Shaping a minibinder against peptidoglycan-associated lipoprotein

We start with an 89-residue minibinder whose two helices and connecting loop lie against a largely helical surface of its target, the peptidoglycan-associated lipoprotein from Alphaproteobacteria.

The starting design is: DIILRILQRQLAIVDAVLAPIDEERDAVVDRMQERNRRLDEEAGGIPGSGGSSMTPRNLREAQKINRRIAPYAAREEVLEAMILLLEAQ

The target is: MYKALSALSLILLLASCKCFKEGCDSSSMNDKTYNDCRDRLSQNGVLTDKDGRILVSDRTFFAYDRYDLTASDKKTLKGQAAWMMSHPDANITMTGHCDERGTREYNIGLGERRAAAARDYLVAQGVSPNRITVISKGKDDPIVAGSSEEAWAQNRVAILASNS

Structure prediction before any mutation:
């Protein structure tokens, strides 16, 4: 009995830790490596476990006038999918944003396609589509104000938020 | 030790099976996005004007790949757990 409970408990703990493979885990990194990882991910919003450890970035980025996923986006989305699998009661909203260039009508559609691309990747990873709501803000809700390439790059984004 | 080496070899085999299936799963999403782009162009060029990106066909295709991945992913998870336990000795 104790042997079976021990093995099951360890498997459950590792299943929880599996969603953390794509992020930062203080239990599996030395202090320098964890701090570097945390500083990198904390430049933007993050998803955390119930103990407050930082796990994965909440956002994916796009090139100008594009909604295809980059390799870096796919890595982030794999971590987000793992997070959603380890939090089966969580429903999320995927919000698409655009930089200021172009019409509002065009950018509503572009934001929708960006958020839908991220949602489709999560679904392909095994997340139920019923857990994901897609919204577009177009260019009307910039993350970073300004007309520089630095601001525009930050605004070409899809952001995951939990609907707690 | 010999048990750890056997488990590591088995994990490598499982990961080698998973890698191309994972690439196939990524390709499904790429094809969906390409299809959406073509449909938007046909409907007037405004992104999203060509309709939904998550059709019943696309959902079925993704589910089919996930069913192929599931047994290998489960084995991978068990092997990783066993290796971690032995390495903690």

Every structure and effect we discuss is computed, and none has been confirmed by experiment.

Along the binder's first helix, Asp22, Asp30 and Asp40 form salt bridges with the target's Lys78, Lys74 and Arg113, while Asp26 and Val29 meet the target's Tyr121. From the binder's loop, Pro47 rests against target Tyr106, Gly109 and Leu110. The second helix reaches target residues that include Lys21 and Ala124. Each step mutates the best design so far and is judged against it.

1. R37E is predicted to enhance affinity for the target relative to the starting design. Arg37, in the binder's first helix, makes only a backbone hydrogen bond to target Tyr67. Glu37 keeps that bond, leans against the tyrosine and adds a salt bridge to target Arg66. Offering that arginine an opposite charge plausibly outweighs both the nearness of the target's negative Asp68 and a lost contact between binder Leu59 and target Pro129. We carry R37E forward.

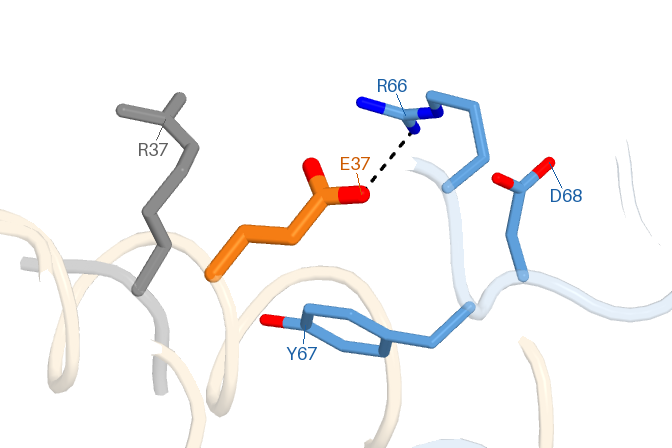
R37E is shown with target Arg66, Tyr67 and Asp68, with the old side chain in gray, the new one in orange and target residues in blue. Each close-up shows one of several predicted models, with close polar atoms joined by dashes; the text counts only contacts that most of the models share.

2. If D22E+R25Q is made, binding is expected to be poorer. Both positions lie in the first helix. Binder Asp22 by now only grazes target Lys78, and Glu22 finds no lasting partner. Binder Arg25 lies against target Ala124 and hydrogen-bonds to Gln125. Gln25 keeps the latter bond but trades the packing for a hydrogen bond to the Ala124 backbone. That packing may matter, though we cannot separate the two mutations. Neither is kept.

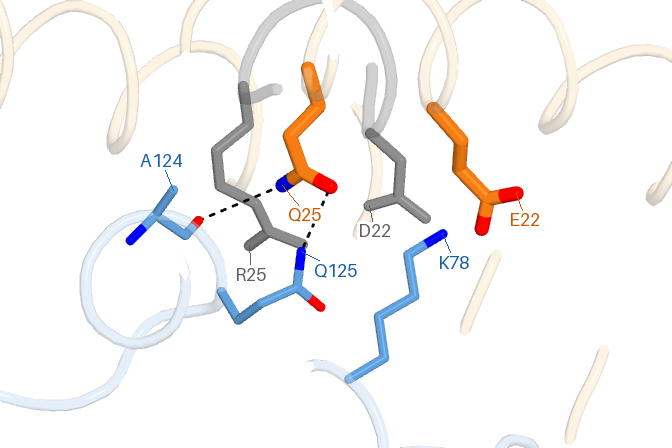
D22E+R25Q is shown with target Lys78, Ala124 and Gln125.

3. Carrying A19E, the binder forms a modelled interaction that roughly matches that of the best design so far. Neither alanine nor glutamate at this first-helix position holds a contact with the target, so the added charge seems to have nothing to act on. Ala19 stays.

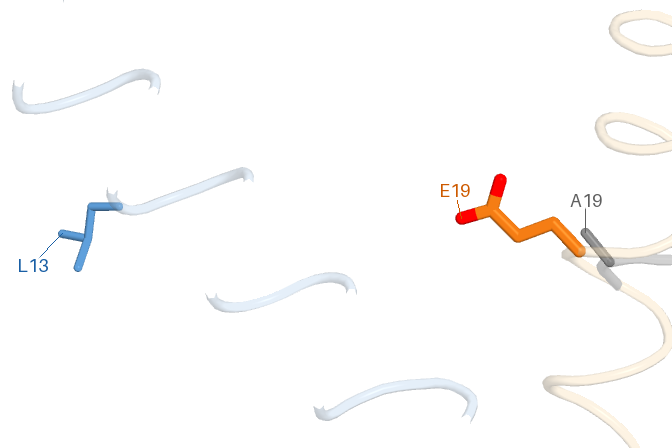
A19E is shown with target Leu13.

4. In this binder, R25N reduces predicted binding. Asparagine still rests against target Ala124 but loses arginine's hydrogen bond to Gln125, presumably because it is too short. Contacts appear elsewhere, from binder Asp26, Ile46 and Leu59 to target Lys74, Glu105 and Pro129 respectively, without making up the difference. Together with step 2, this suggests that arginine's length lets it pack and hydrogen-bond at once. We retain Arg25.

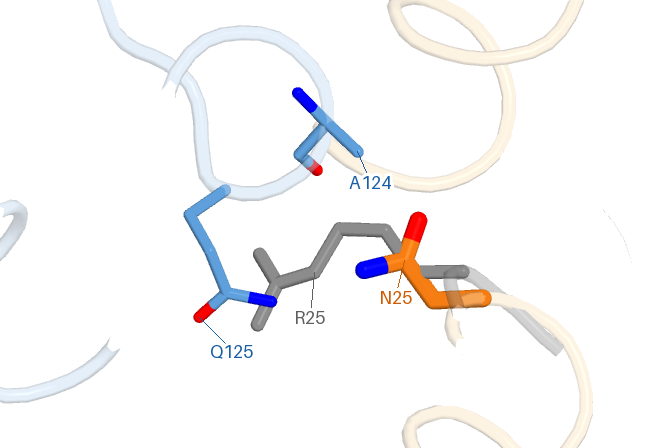
R25N is shown with target Ala124 and Gln125, with the old binder laid onto the new pose.

5. The computed effect of D26V+L84Q on binding is strongly unfavorable. In the first helix, Asp26 both touches and hydrogen-bonds to target Tyr121. Valine's side chain cannot make that bond, and it meets target Lys74 instead. In the second helix, Leu84 only brushes target Ser27, and Gln84 has no stable contact. Binder Ala62 also leaves target Ala124, while binder Leu59 regains target Pro129. Losing the hold on Tyr121 is a reasonable explanation, but neither mutation is tested alone. We drop both.

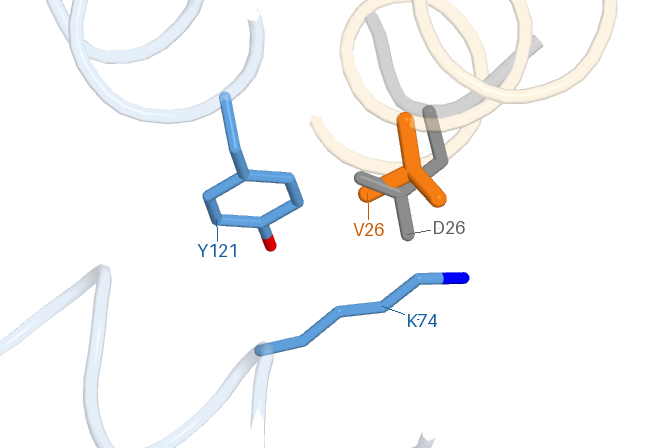
D26V is shown with target Lys74 and Tyr121, with the old binder laid onto the new pose.

6. D15L, compared with the best design so far, is predicted to reduce affinity for the target. This swaps a charged side chain in the first helix for a hydrophobic one, yet neither engages the target consistently. The contacts do not explain the loss, and Asp15 remains.

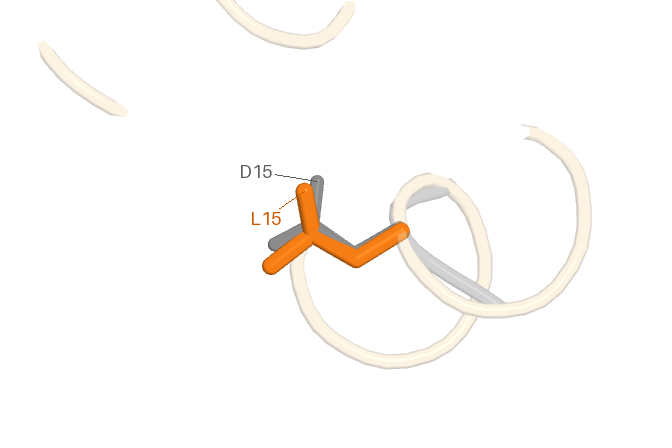
D15L is shown with the old binder laid onto the new pose and no target residue near enough to draw.

7. If A12M+Q33E is made, binding is expected to be comparable. Both sit in the first helix, where position 12 stays clear of the target as either alanine or methionine. Binder Gln33 only skims target Tyr67, Asp68 and Ala117. Glu33 presses against Asp68 and hydrogen-bonds to the backbone of target Leu69. Perhaps the cost of bringing two acidic side chains together cancels the new bond. We leave this pair behind.

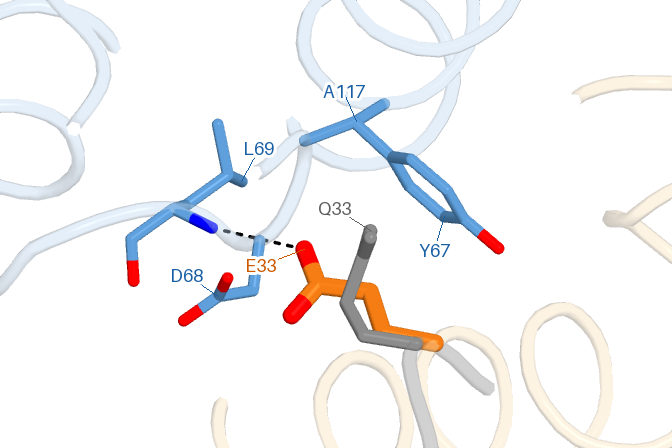
Q33E is shown with target Tyr67, Asp68, Leu69 and Ala117.

8. Carrying E37P+L84Q, the binder forms a modelled interaction far weaker than that of the best design so far. Pro37 loses everything Glu37 has with target Arg66 and Tyr67, while Gln84, like leucine, only grazes target Ser27. The binder shifts, and its Asn36, Asp40 and Pro47 lose contacts with target Arg113, Tyr67 and Leu110 respectively. Proline has no charge and lacks the backbone amide hydrogen that a helix uses, so it may distort the first helix as well as remove a salt bridge. Still, L84Q also accompanies the large loss in step 5, and we cannot clear it. Neither mutation goes forward.

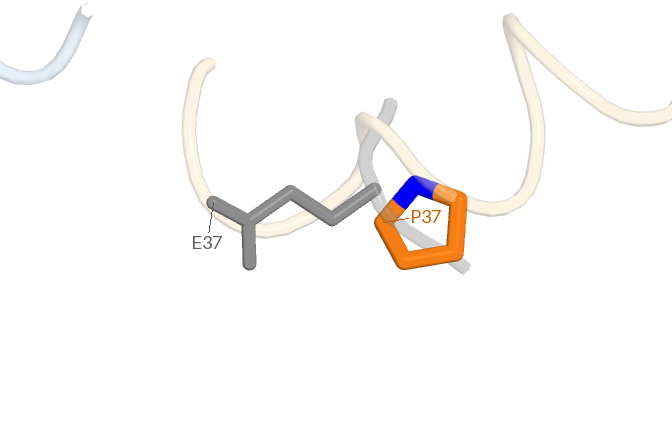
E37P is shown with the old binder laid onto the new pose and no target residue within drawing range.

9. In this binder, I83M reduces predicted binding. A branched side chain near the end of the second helix becomes a more flexible one, but neither keeps in touch with the target. The interface offers no explanation here, and we keep Ile83.

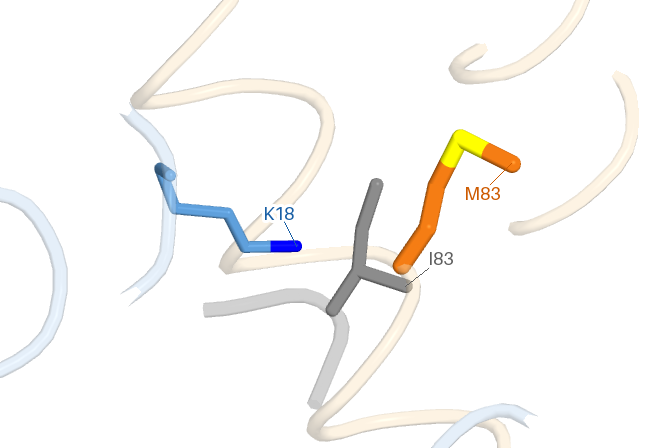
I83M is shown with target Lys18.

10. The computed effect of Q33L+L59Y on binding is favorable. Where Gln33 makes only glancing contacts from the first helix, Leu33 settles against target Leu69 and Ala117, nonpolar side chains that suit a leucine. In the second helix, Leu59 scarcely reaches target Val123, whereas the larger Tyr59 lies against it. Binder Gln63 gains a hydrogen bond to the backbone of that valine. Binder Glu37 gives up its packing against target Tyr67 but also escapes the like charge of Asp68. Better hydrophobic contact probably contributes, though the credit belongs to the pair. Both mutations join R37E in the best design so far.

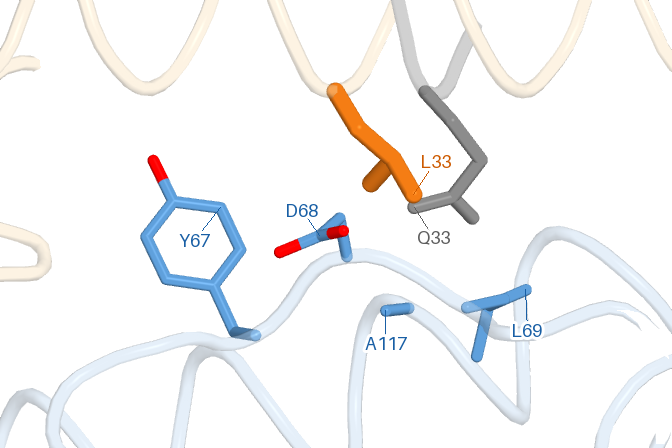
Q33L is shown with target Tyr67, Asp68, Leu69 and Ala117.

11. A19E, tried on this updated design, is predicted to leave affinity about where it is. As in step 3, neither the old nor the new side chain has a regular partner on the target. The mutation is not adopted.

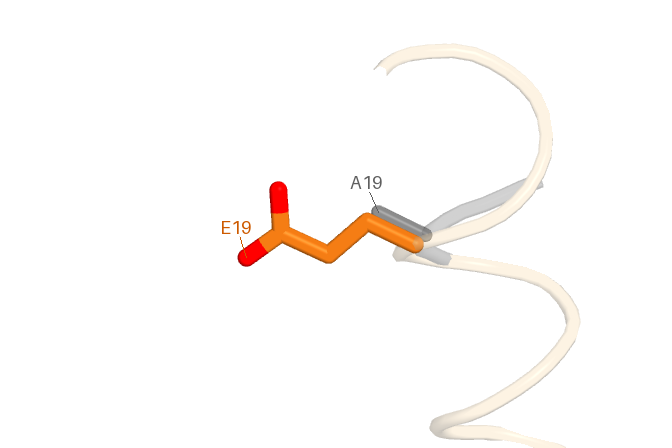
A19E is shown with no target residue near enough to draw.

12. If M54F is made, binding is expected to be comparable. Met54, in the binder's loop, rests on target Asp120 and Ala124. Phenylalanine keeps those contacts and also reaches target Val123, but binder Gln63 loses its hydrogen bond to the backbone of that valine. The gain and the loss may offset each other. We stay with Met54.

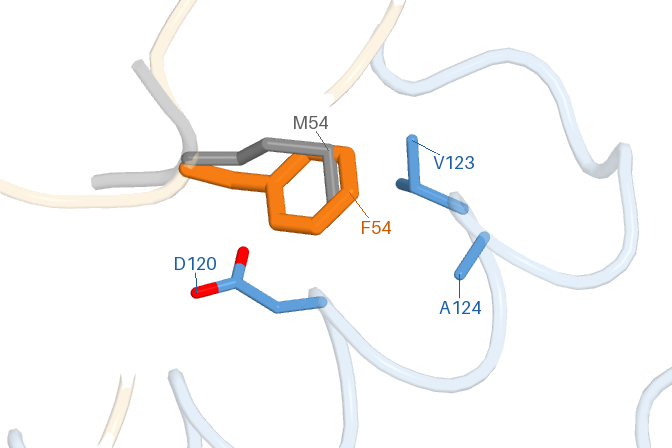
M54F is shown with target Asp120, Val123 and Ala124.

13. Carrying D30K, the binder forms a modelled interaction much weaker than that of the best design so far. Asp30, in the first helix, makes a salt bridge with target Lys74. Lys30 puts a positive charge in its place and finds no partner. Binder Leu33 also loses target Leu69, and a new salt bridge from binder Glu76 to target Lys18 does not compensate. The likely cause is that an attraction has become a repulsion. Asp30 stays.

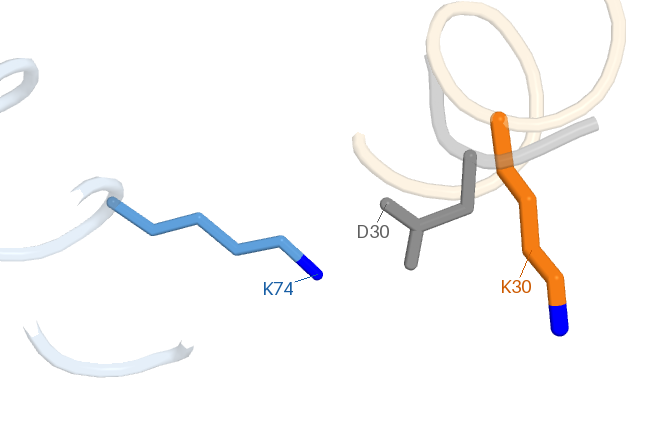
D30K is shown with target Lys74.

14. In this binder, A19E+L39N does not appreciably alter predicted binding. Both mutations make the first helix more polar at positions with no persistent target contact before or after, which fits the lack of effect. Neither is carried forward.

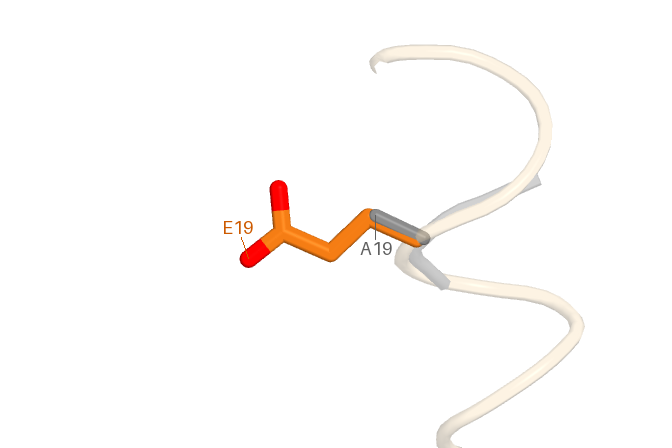
A19E is shown in close-up, with no target residue within drawing range.

15. The computed effect of R25Y on binding is strongly unfavorable. With Arg25, the first helix engages target Ala124 and Gln125. With tyrosine, the binder cannot be placed reliably, so we cannot trust any account of its new contacts. A rigid ring may fit poorly where a long, flexible side chain serves, but that is conjecture. We keep Arg25.

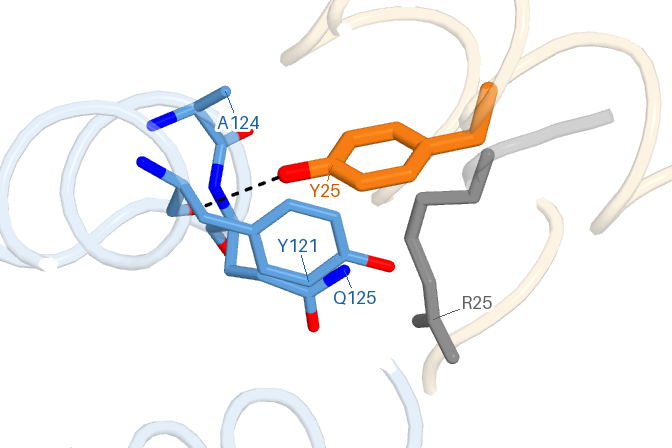
R25Y is shown with target Tyr121, Ala124 and Gln125.

The best design overall comes from step 10 and carries R37E+Q33L+L59Y. It is predicted to bind far better than the starting design, and its interface is modelled with confidence.

Its sequence is: DIILRILQRQLAIVDAVLAPIDEERDAVVDRMLERNERLDEEAGGIPGSGGSSMTPRNYREAQKINRRIAPYAAREEVLEAMILLLEAQ

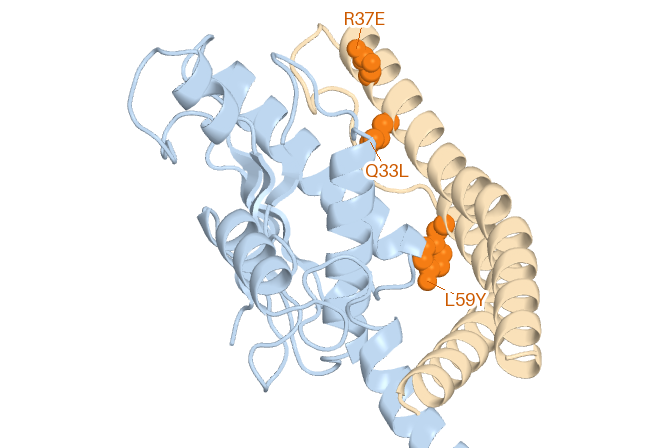
The whole final complex is shown with the target in pale blue, the binder in pale orange and the side chains changed by R37E+Q33L+L59Y as orange spheres.

So what does this target want from a binder? The predictions favor acidic side chains along the first helix, with Asp30, Glu37 and Asp40 facing the target's Lys74, Arg66 and Arg113. The steps test this directly at positions 30 and 37. They also favor the long reach of binder Arg25 toward target Ala124 and Gln125 and, less certainly, a hydrogen-bonding Asp26 beside target Tyr121.

Alongside these polar contacts, the predictions favor hydrophobic packing, with binder Leu33 against target Leu69 and Ala117 and binder Tyr59 against target Val123, supported as a pair. Binder position 54 accepts either methionine or phenylalanine. The binder's Pro47 against target Tyr106, Gly109 and Leu110, and its Glu76 and Glu80 paired with target Lys21, extend the modelled interface, though no step tests them.

The predictions argue against a positive charge at binder position 30 and against shorter or aromatic side chains at 25. Valine at 26, proline at 37 and glutamine at 84 are suspect, though each is seen only in a pair. Away from the contacts, glutamate at 19 gains nothing, while D15L and I83M both lower predicted binding, so a position without a target partner is not necessarily free to change.